Revising an antibody against a YlbF family regulator

The target was a YlbF family regulator from Tepidibacter: MNNKTKELVEFICDTDEFMNLKNAKRNIDKNKNLKKQVDDFKKRQLKMQKSKLSKEQLNSEMMRLNNDFKALHEIPQVTEFFQSTKEFNNMMFNLFKEINILLDSKLNSKK

The starting antibody Fv, numbered sequentially along each chain, was: VH: QVQLKESGPGLVAPSQSLSITCTVSGFLLPFYDVHWVRQPPGKGLEWLGVIDSDGNTQYNSALMSRLSINRDNSKSQVFLKLNSLQTDDTAIYYCARGNSDYMQQFAYWGQGTLVTVSA VL: DIQMTQSPASLSASVGETVTITCRASENVVNFLAWYQHKQGKSPQLLVYNARNLAEGVPSRFSGSGSGTQFSLKINSLQPEDFGSYYCQHIMDLPLTFGGGTKLEIK

Predicted structure:
């Protein structure tokens, strides 16, 4: 089990999608101010989803987050990071979908 | 708190166009897919279409010539437009969000808005 | 497009009984199937995703089973609040088609 899991992770790490994400993340992390802005934005998104906010507080936070996203997305390093994240997540989803298709084939095999 | 709310015209004449607005809260549109579903009276649920996190759309093939979905990310709104209305377009219309932008099961639904197409 | 055939179309049962609703897909959808409860005047509620996983807050008397093209939703020990309509939906590929529904009525 553990050796096969390590092999799968190594395969994922060798994909273009992972390498692109890693490079984009490194480019964000080189700039401490930019890293802080991106990290703070992500934390505020998560907090908004999990926190109980009044309707007024939620609307205000939604408006601030939308404005912050628009501004951040104009920064090329941030645009590439968000795009690379989407592409990697899509690759991972397709990988899990393929695993499920193969497992279903084995469960329905007459052998 | 994830919430969706539909707002529509209520009553619309045949041959006109239907416009419904889905206002979302608790999540940002560039990170999630939003789907539209309707239920005609006495009938089952019908999937209408989706606008994905990138703003790309796909529609139910039976309706695709009359249907469009758009959004305004800054207002947290998704718009459904259905042209050339017929009386059998009378239905409760829902918007829904999946559990994640890659998982399409609909964990969060709006309350629904009834649209009646009648002369 | 993948078509979903749901049966029965309607079902009468008493509180405390166990019922099973079935759903067939026209193509292999693996485990990419969801079940919803829909009560008149309310929004649909997700019960089961990926064929077997209960959604958050759903009572354990609900269970999903199946894979490939044949799926079931089982409701053990029916409660008064369980009466309403039930829909399956494949989530394999777009379009995400629904089954025709099952109306569960109190006997």
């Amino acid at each position: 089990m553990n050796n096969k899991t390590k092999e799968l992770v190594e395969f994922i790490c060798d994909t273009d999608e992972f390498m692109n994400l890693k490079n984009a993340k490194r480019n964000i992390d080189k700039n401490k101010n930019l890293k802080k802005q991106v990290d703070d934005f992500k934390k505020r998104q998560l907090k908004m989803q999990k926190s109980k906010l009044s309707k007024e507080q939620l609307n205000s936070e939604m408006m601030r987050l939308n404005n912050d996203f628009k501004a951040l997305h104009e920064i090329p390093q941030v645009t590439e990071f968000f795009q690379s994240t989407k592409e990697f997540n899509n690759m991972m989803f397709n990988l899990f979908k393929e695993i499920n298709i193969l497992l279903d084939s084995k469960l329905n095999s007459k052998k | 708190q994830v919430q969706l709310k539909e707002s529509g015209p209520g009553l619309v004449a045949p041959s006109q166009s239907l416009s419904i607005t889905c206002t979302v809260s608790g999540f940002l549109l560039p990170f999630y897919d939003v789907h539209w579903v309707r239920q005609p009276p006495g009938k089952g649920l019908e999937w209408l279409g989706v606008i994905d996190s990138d703003g790309n759309t796909q529609y139910n093939s039976a309706l695709m010539s009359r249907l469009s979905i758009n959004r305004d990310n800054s207002k947290s709104q998704v718009f459904l437009k259905l042209n050339s209305l017929q009386t059998d377009d009378t239905a409760i219309y829902y918007c829904a969000r999946g559990n994640s932008d890659y998982m399409q099961q609909f964990a969060y639904w709006g309350q629904g808005t009834l649209v009646t197409v009648s002369a | 497009d993948i078509q979903m055939t749901q049966s029965p179309a309607s079902l009468s049962a008493s509180v405390g009984e166990t019922v099973t609703i079935t759903c067939r897909a026209s193509e292999n959808v693996v485990n990419f199937l969801a079940w919803y409860q829909h009560k008149q005047g309310k929004s649909p509620q997700l019960l089961v995703y990926n064929a077997r996983n209960l959604a958050e807050g759903v009572p354990s008397r609900f269970s999903g089973s199946g894979s490939g093209t044949q799926f079931s939703l089982k409701i053990n020990s029916l409660q008064p609040e369980d009466f309403g309509s039930y829909y399956c939906q494949h989530i394999m590929d777009l379009p995400l088609t629904f089954g025709g529904g099952t109306k569960l009525e109190i006997k």

All structures and binding outcomes here were computed, with nothing measured in the lab.

In the first round, the heavy-chain S100E variant was predicted to bind far worse than the starting baseline. This CDR-H3 serine had no steady target contact, yet with glutamate there the antibody could not be placed reliably. The contacts did not explain the loss.

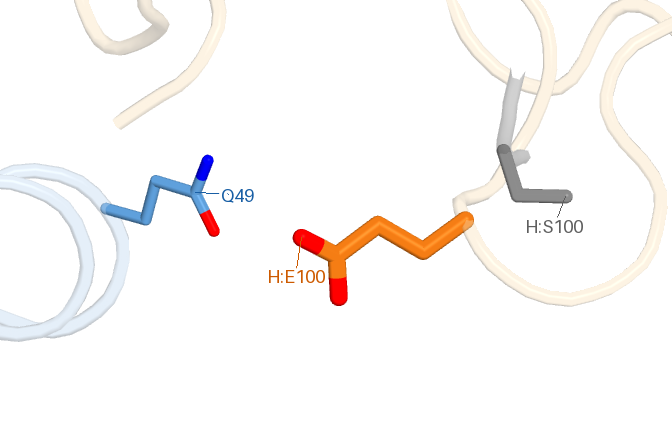
Heavy-chain S100E is overlaid on the earlier pose near target Q49, with the old side chain gray, the new one orange and target residues blue. Each close-up shows one of several predicted models, with close polar atoms joined by dashes; the text counts only contacts that most of the models share.

Heavy-chain F27V+F31M+Y102G came next and brought a large loss in predicted affinity. In CDR-H1, F27 had only grazed the target, but F31 had rested against target F41, Q45 and F69. Y102 in CDR-H3 had lain against target N89 and F93. No dependable pose emerged, perhaps because so much aromatic surface was removed at once.

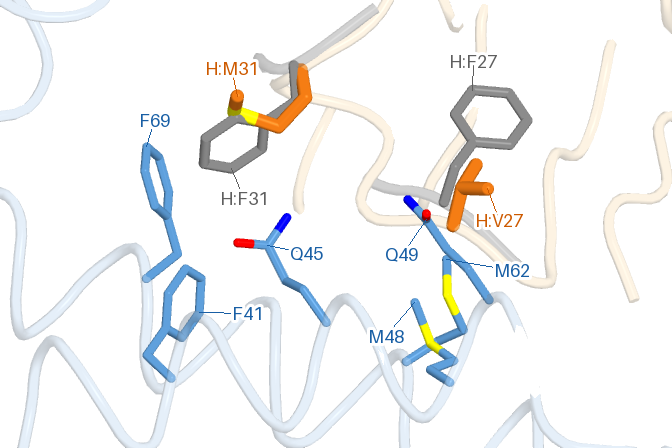
Heavy-chain F31M and F27V are overlaid on the earlier pose near target F41, Q45, M48, Q49, M62 and F69.

I would call heavy-chain F31L+Y102F with light-chain N31F a heavy loser for predicted binding. Leucine kept heavy-chain 31 hydrophobic, phenylalanine removed only the hydroxyl at 102, and light-chain N31 had scarcely reached target N100. Even so, the pose became uncertain, and no single replacement could be blamed.

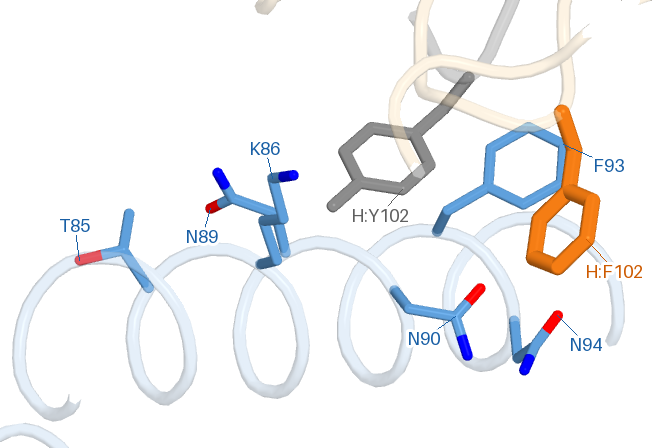
Heavy-chain Y102F is overlaid on the earlier pose near target K86, N89 and F93.

The antibody was then changed by light-chain F32Y, and a large enhancement of modelled binding followed. This CDR-L1 phenylalanine had leaned on target K97 and N100. Tyrosine kept the K97 contact and hydrogen-bonded to N100, while light-chain M92 gained packing against target I101. A hydroxyl plausibly suited the neighboring asparagine amide. This variant became the baseline.

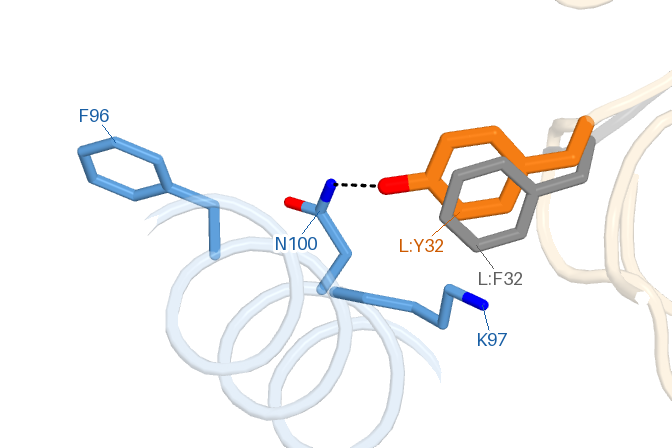
Light-chain F32Y is shown with target F96, K97 and N100.

The heavy-chain G26R+Q104L+Q105R variant outperformed that baseline in predicted binding and replaced it. In CDR-H1, G26 had only brushed the target. Arginine hydrogen-bonded to the backbone of target M48 and S51 and packed against M48 and L58, a natural use of its long stem and polar tip. Heavy-chain F31 also reached target F82, although heavy-chain Y32 lost its hydrogen bond to target Q49. Positions 104 and 105 made no steady contact before or after, so arginine 26 was the likeliest contributor, though it was not tested alone.

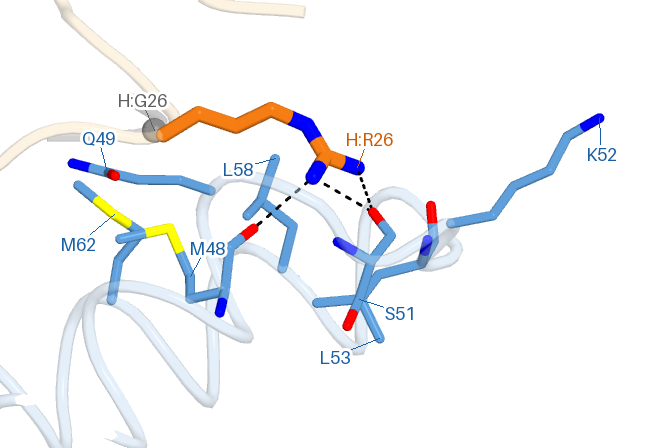
Heavy-chain G26R is shown with target M48, Q49, S51 and L58.

Heavy-chain M103P with light-chain Y32F gave a gain in predicted affinity and was carried forward. The restored light-chain phenylalanine gave up the hydrogen bond but packed against target K97, N100 and I101. Proline, like methionine before it, only skimmed target F93. Its neighbor, heavy-chain Y102, left target N89, settled against F96 and K97, and hydrogen-bonded to N100. Proline may have reshaped CDR-H3 so that Y102 took over that bond, which would explain how an earlier gain could be undone without a net cost.

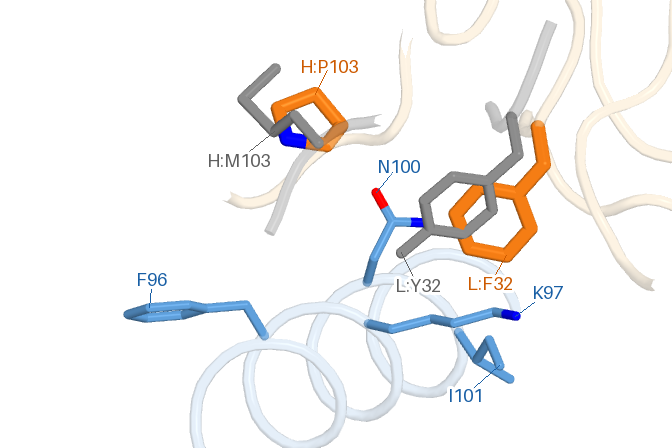
Light-chain Y32F and heavy-chain M103P are shown with target F96, K97, N100 and I101.

Heavy-chain S100R with light-chain N31I+F32W was a loser for predicted binding by a wide margin. Arginine, like the serine, hardly met target F93. Isoleucine could not keep the hydrogen bond that light-chain N31 now made to target N100, and tryptophan lacked phenylalanine's contact with target I101. Heavy-chain Y102 lost packing against target K97 and N100, and light-chain S67 lost its hydrogen bond to target D104. The larger ring may have crowded this patch.

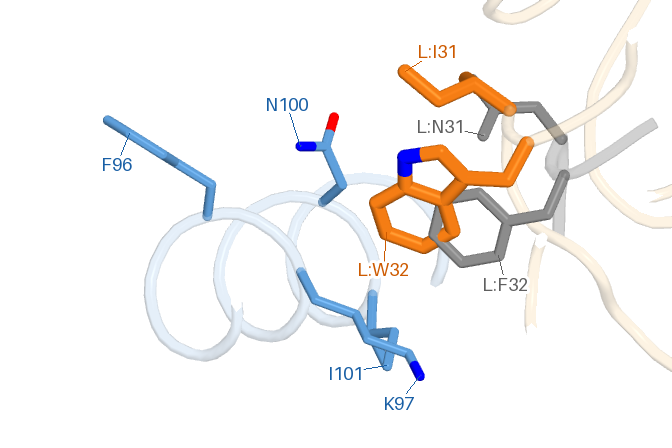
Light-chain F32W and N31I are shown with target F96, K97, N100 and I101.

The next round combined heavy-chain R26G+F106L with light-chain N31I, and modelled binding was severely impaired. Glycine surrendered the arginine's hold on the target backbone at M48, Q49 and S51, and isoleucine lost the bond to target N100. Position 106 had no steady contact either way. The pose shifted, possibly because both ends of the interface had loosened together.

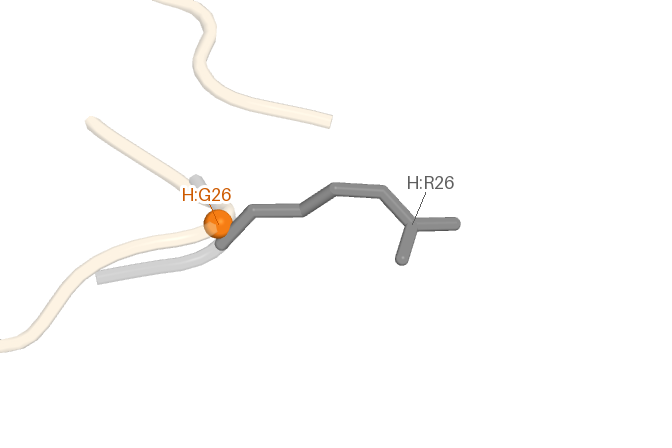
Heavy-chain R26G is shown with the old binder overlaid on the new pose, with no target residue close enough to draw.

The variant with heavy-chain R26G and light-chain N31F underperformed the baseline in predicted binding. Glycine again gave up the arginine's bonds, and phenylalanine traded the bond to target N100 for packing against target D104, which lost its bond to light-chain S67. Heavy-chain Q1 formed backbone hydrogen bonds with target M48 and Q49, and heavy-chain Y32 bonded to Q49 again, which may have cushioned the loss.

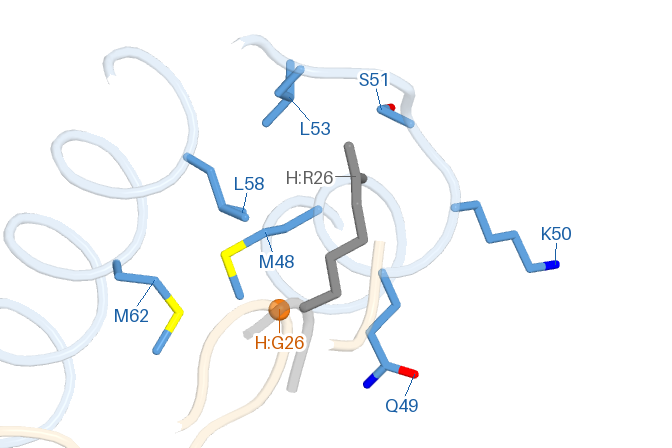
Heavy-chain R26G is shown with target M48, Q49, S51 and L58.

Heavy-chain R26G+R105E led to a steep drop in predicted affinity and left no trustworthy pose. Besides removing the arginine that gripped the target backbone, it reversed a charge in CDR-H3. Since R105 had no steady target contact, any effect of that reversal was presumably indirect.

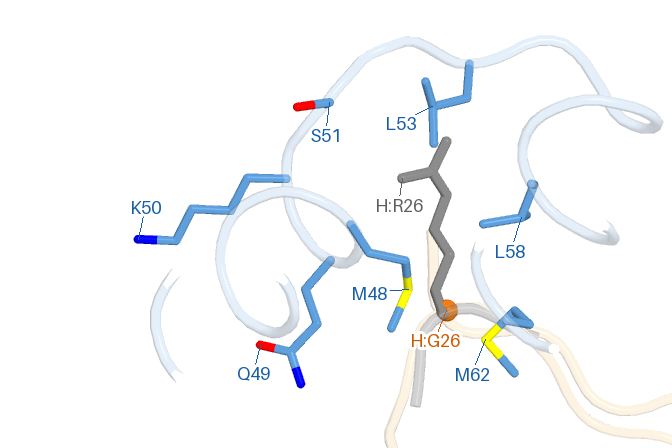
Heavy-chain R26G is overlaid on the earlier pose near target M48, Q49, S51 and L58.

I would count heavy-chain L28Y as a major loser for predicted binding. The CDR-H1 leucine had nestled among target F41, Q45, M62 and L65. Tyrosine instead lay against target F69 and hydrogen-bonded to target H73. Heavy-chain P30 lost target F69, and heavy-chain F31 lost target F41 and Q45. This lone replacement suggested that the largely hydrophobic site fitted a compact side chain and could not house a long, polar-tipped ring.

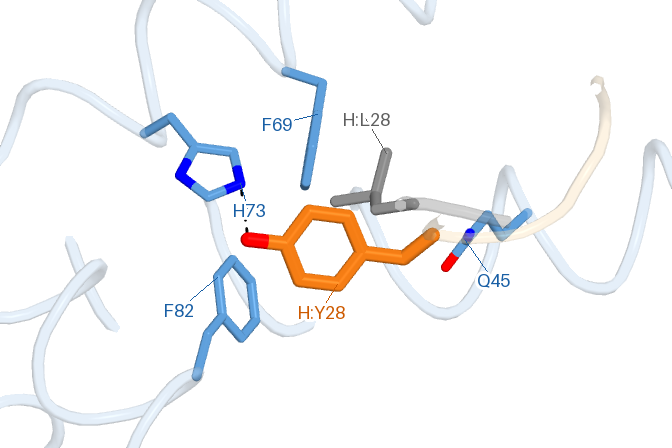
Heavy-chain L28Y is shown with target Q45, F69, H73 and F82, with the old binder overlaid on the new pose.

Light-chain V30L+N31F followed, and it greatly impaired modelled binding. Valine had touched target I101 and D104, whereas leucine kept only I101. Phenylalanine again exchanged the bond to target N100 for contact with D104. Light-chain F32 lost target I101 and heavy-chain Y102 lost packing against N100, suggesting that added bulk in CDR-L1 disturbed its neighbors.

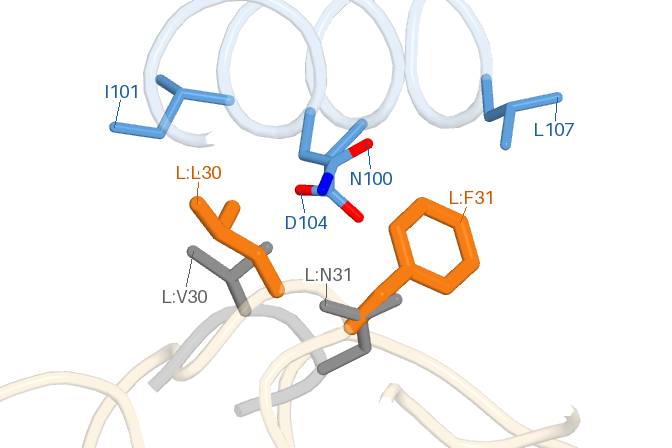
Light-chain V30L and N31F are shown with target N100, I101, D104 and L107.

The heavy-chain D101Q variant fell short of the baseline in predicted binding. Both side chains made only glancing contact with target F93, but the adjacent heavy-chain Y102 lost its hydrogen bond and packing with target N100. The aspartate probably helped hold the loop in a shape that positioned the tyrosine.

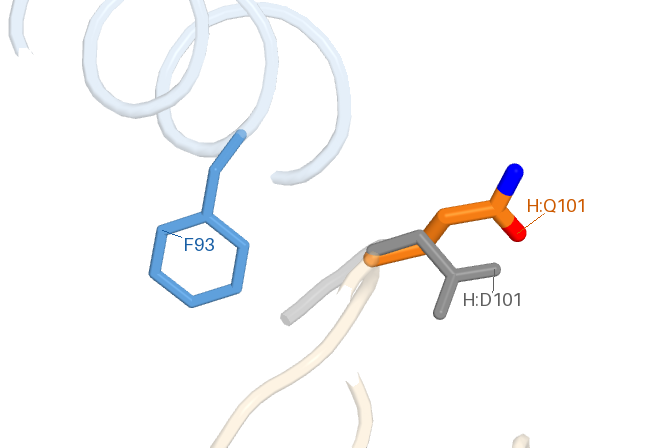
Heavy-chain D101Q is shown with target F93.

Heavy-chain R26M+Y102F+P103A produced a large loss in predicted affinity, and the antibody could not be positioned with confidence. Methionine lacked arginine's donors for the target backbone, phenylalanine lacked the hydroxyl for target N100, and alanine removed proline's constraint on the loop. Any of these could have mattered.

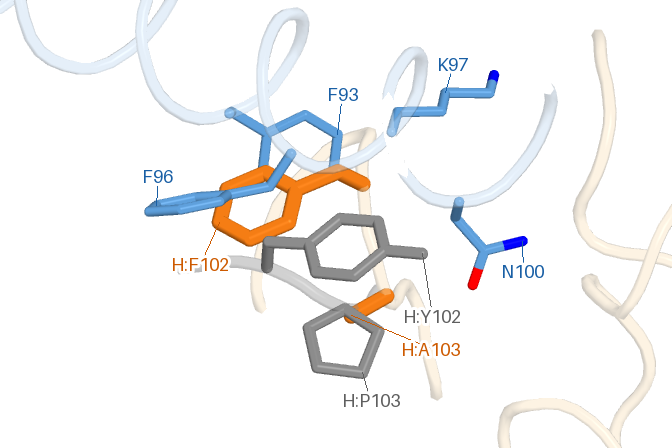
Heavy-chain Y102F and P103A are overlaid on the earlier pose near target F93, F96, K97 and N100.

Heavy-chain Y32F+Y102R lost badly in predicted binding, again without a reliable pose. Y32 had made only slight contact with target Q49, while Y102 had lain against target F93, F96, K97 and N100. Arginine seemed the likelier cause, since it put a flexible, positive side chain where a ring had met two phenylalanines and a lysine.

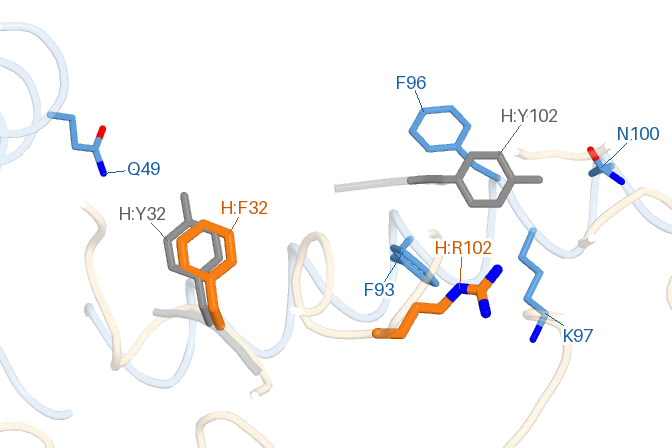
Heavy-chain Y102R and Y32F are overlaid on the earlier pose near target Q49, F93, F96, K97 and N100.

With heavy-chain P30S+S53E and light-chain D93Q, modelled binding was sharply impaired. Serine 30 kept proline's contact with target F69, but the backbone hydrogen bonds from heavy-chain 30 and 53 to target K86 both disappeared. Glutamate in CDR-H2 barely reached that lysine despite its opposite charge. Neutral glutamine in CDR-L3 forfeited the salt bridge to target K97. Weaker holds on both lysines probably outweighed a new bond from the heavy-chain S74 backbone to target N66.

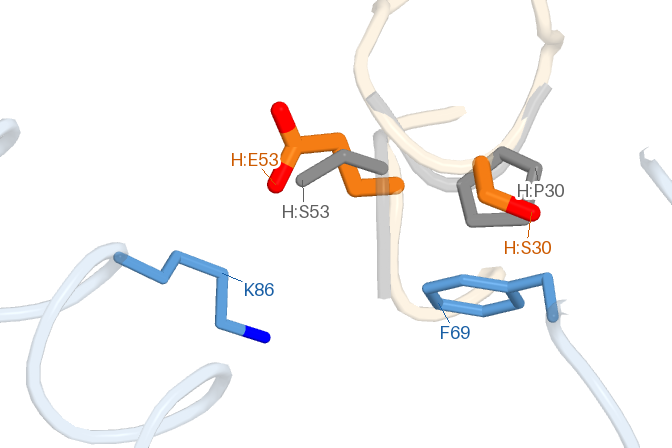
Heavy-chain P30S and S53E are overlaid on their predecessors beside target F69 and K86.

The best design came from the sixth round and was predicted, with a confident interface, to bind far better than the start. It carried heavy-chain G26R+M103P+Q104L+Q105R, with the light chain back at its original sequence: VH: QVQLKESGPGLVAPSQSLSITCTVSRFLLPFYDVHWVRQPPGKGLEWLGVIDSDGNTQYNSALMSRLSINRDNSKSQVFLKLNSLQTDDTAIYYCARGNSDYPLRFAYWGQGTLVTVSA VL: DIQMTQSPASLSASVGETVTITCRASENVVNFLAWYQHKQGKSPQLLVYNARNLAEGVPSRFSGSGSGTQFSLKINSLQPEDFGSYYCQHIMDLPLTFGGGTKLEIK

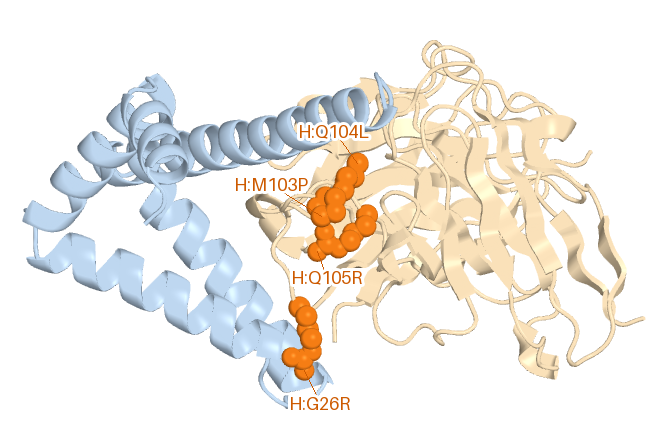
The whole final complex is shown with the target pale blue, the binder pale orange and side chains that differ from the start as orange spheres.

On one side of the interface, the predictions favored a compact leucine at heavy-chain 28 among target F41, Q45, M62 and L65, with heavy-chain P30 and F31 covering target F69. They also favored arginine at heavy-chain 26, reaching the target backbone from M48 to S51. On the other side, they favored tyrosine at heavy-chain 102 against target F93, F96, K97 and N100, flanked by D101 and P103. The preferred light-chain residues were a small valine at 30, a hydrogen-bonding asparagine at 31, and phenylalanine or tyrosine at 32, depending on the background. Target K86 and K97 were paired with aspartates at heavy-chain 54 and light-chain 93.

The predictions disfavored tyrosine at heavy-chain 28, glutamate at heavy-chain 100 and glutamine at heavy-chain 101. They also went against every variant that removed heavy-chain R26, F31 or Y102 or made light-chain 31 hydrophobic, although those replacements were only tried in combinations.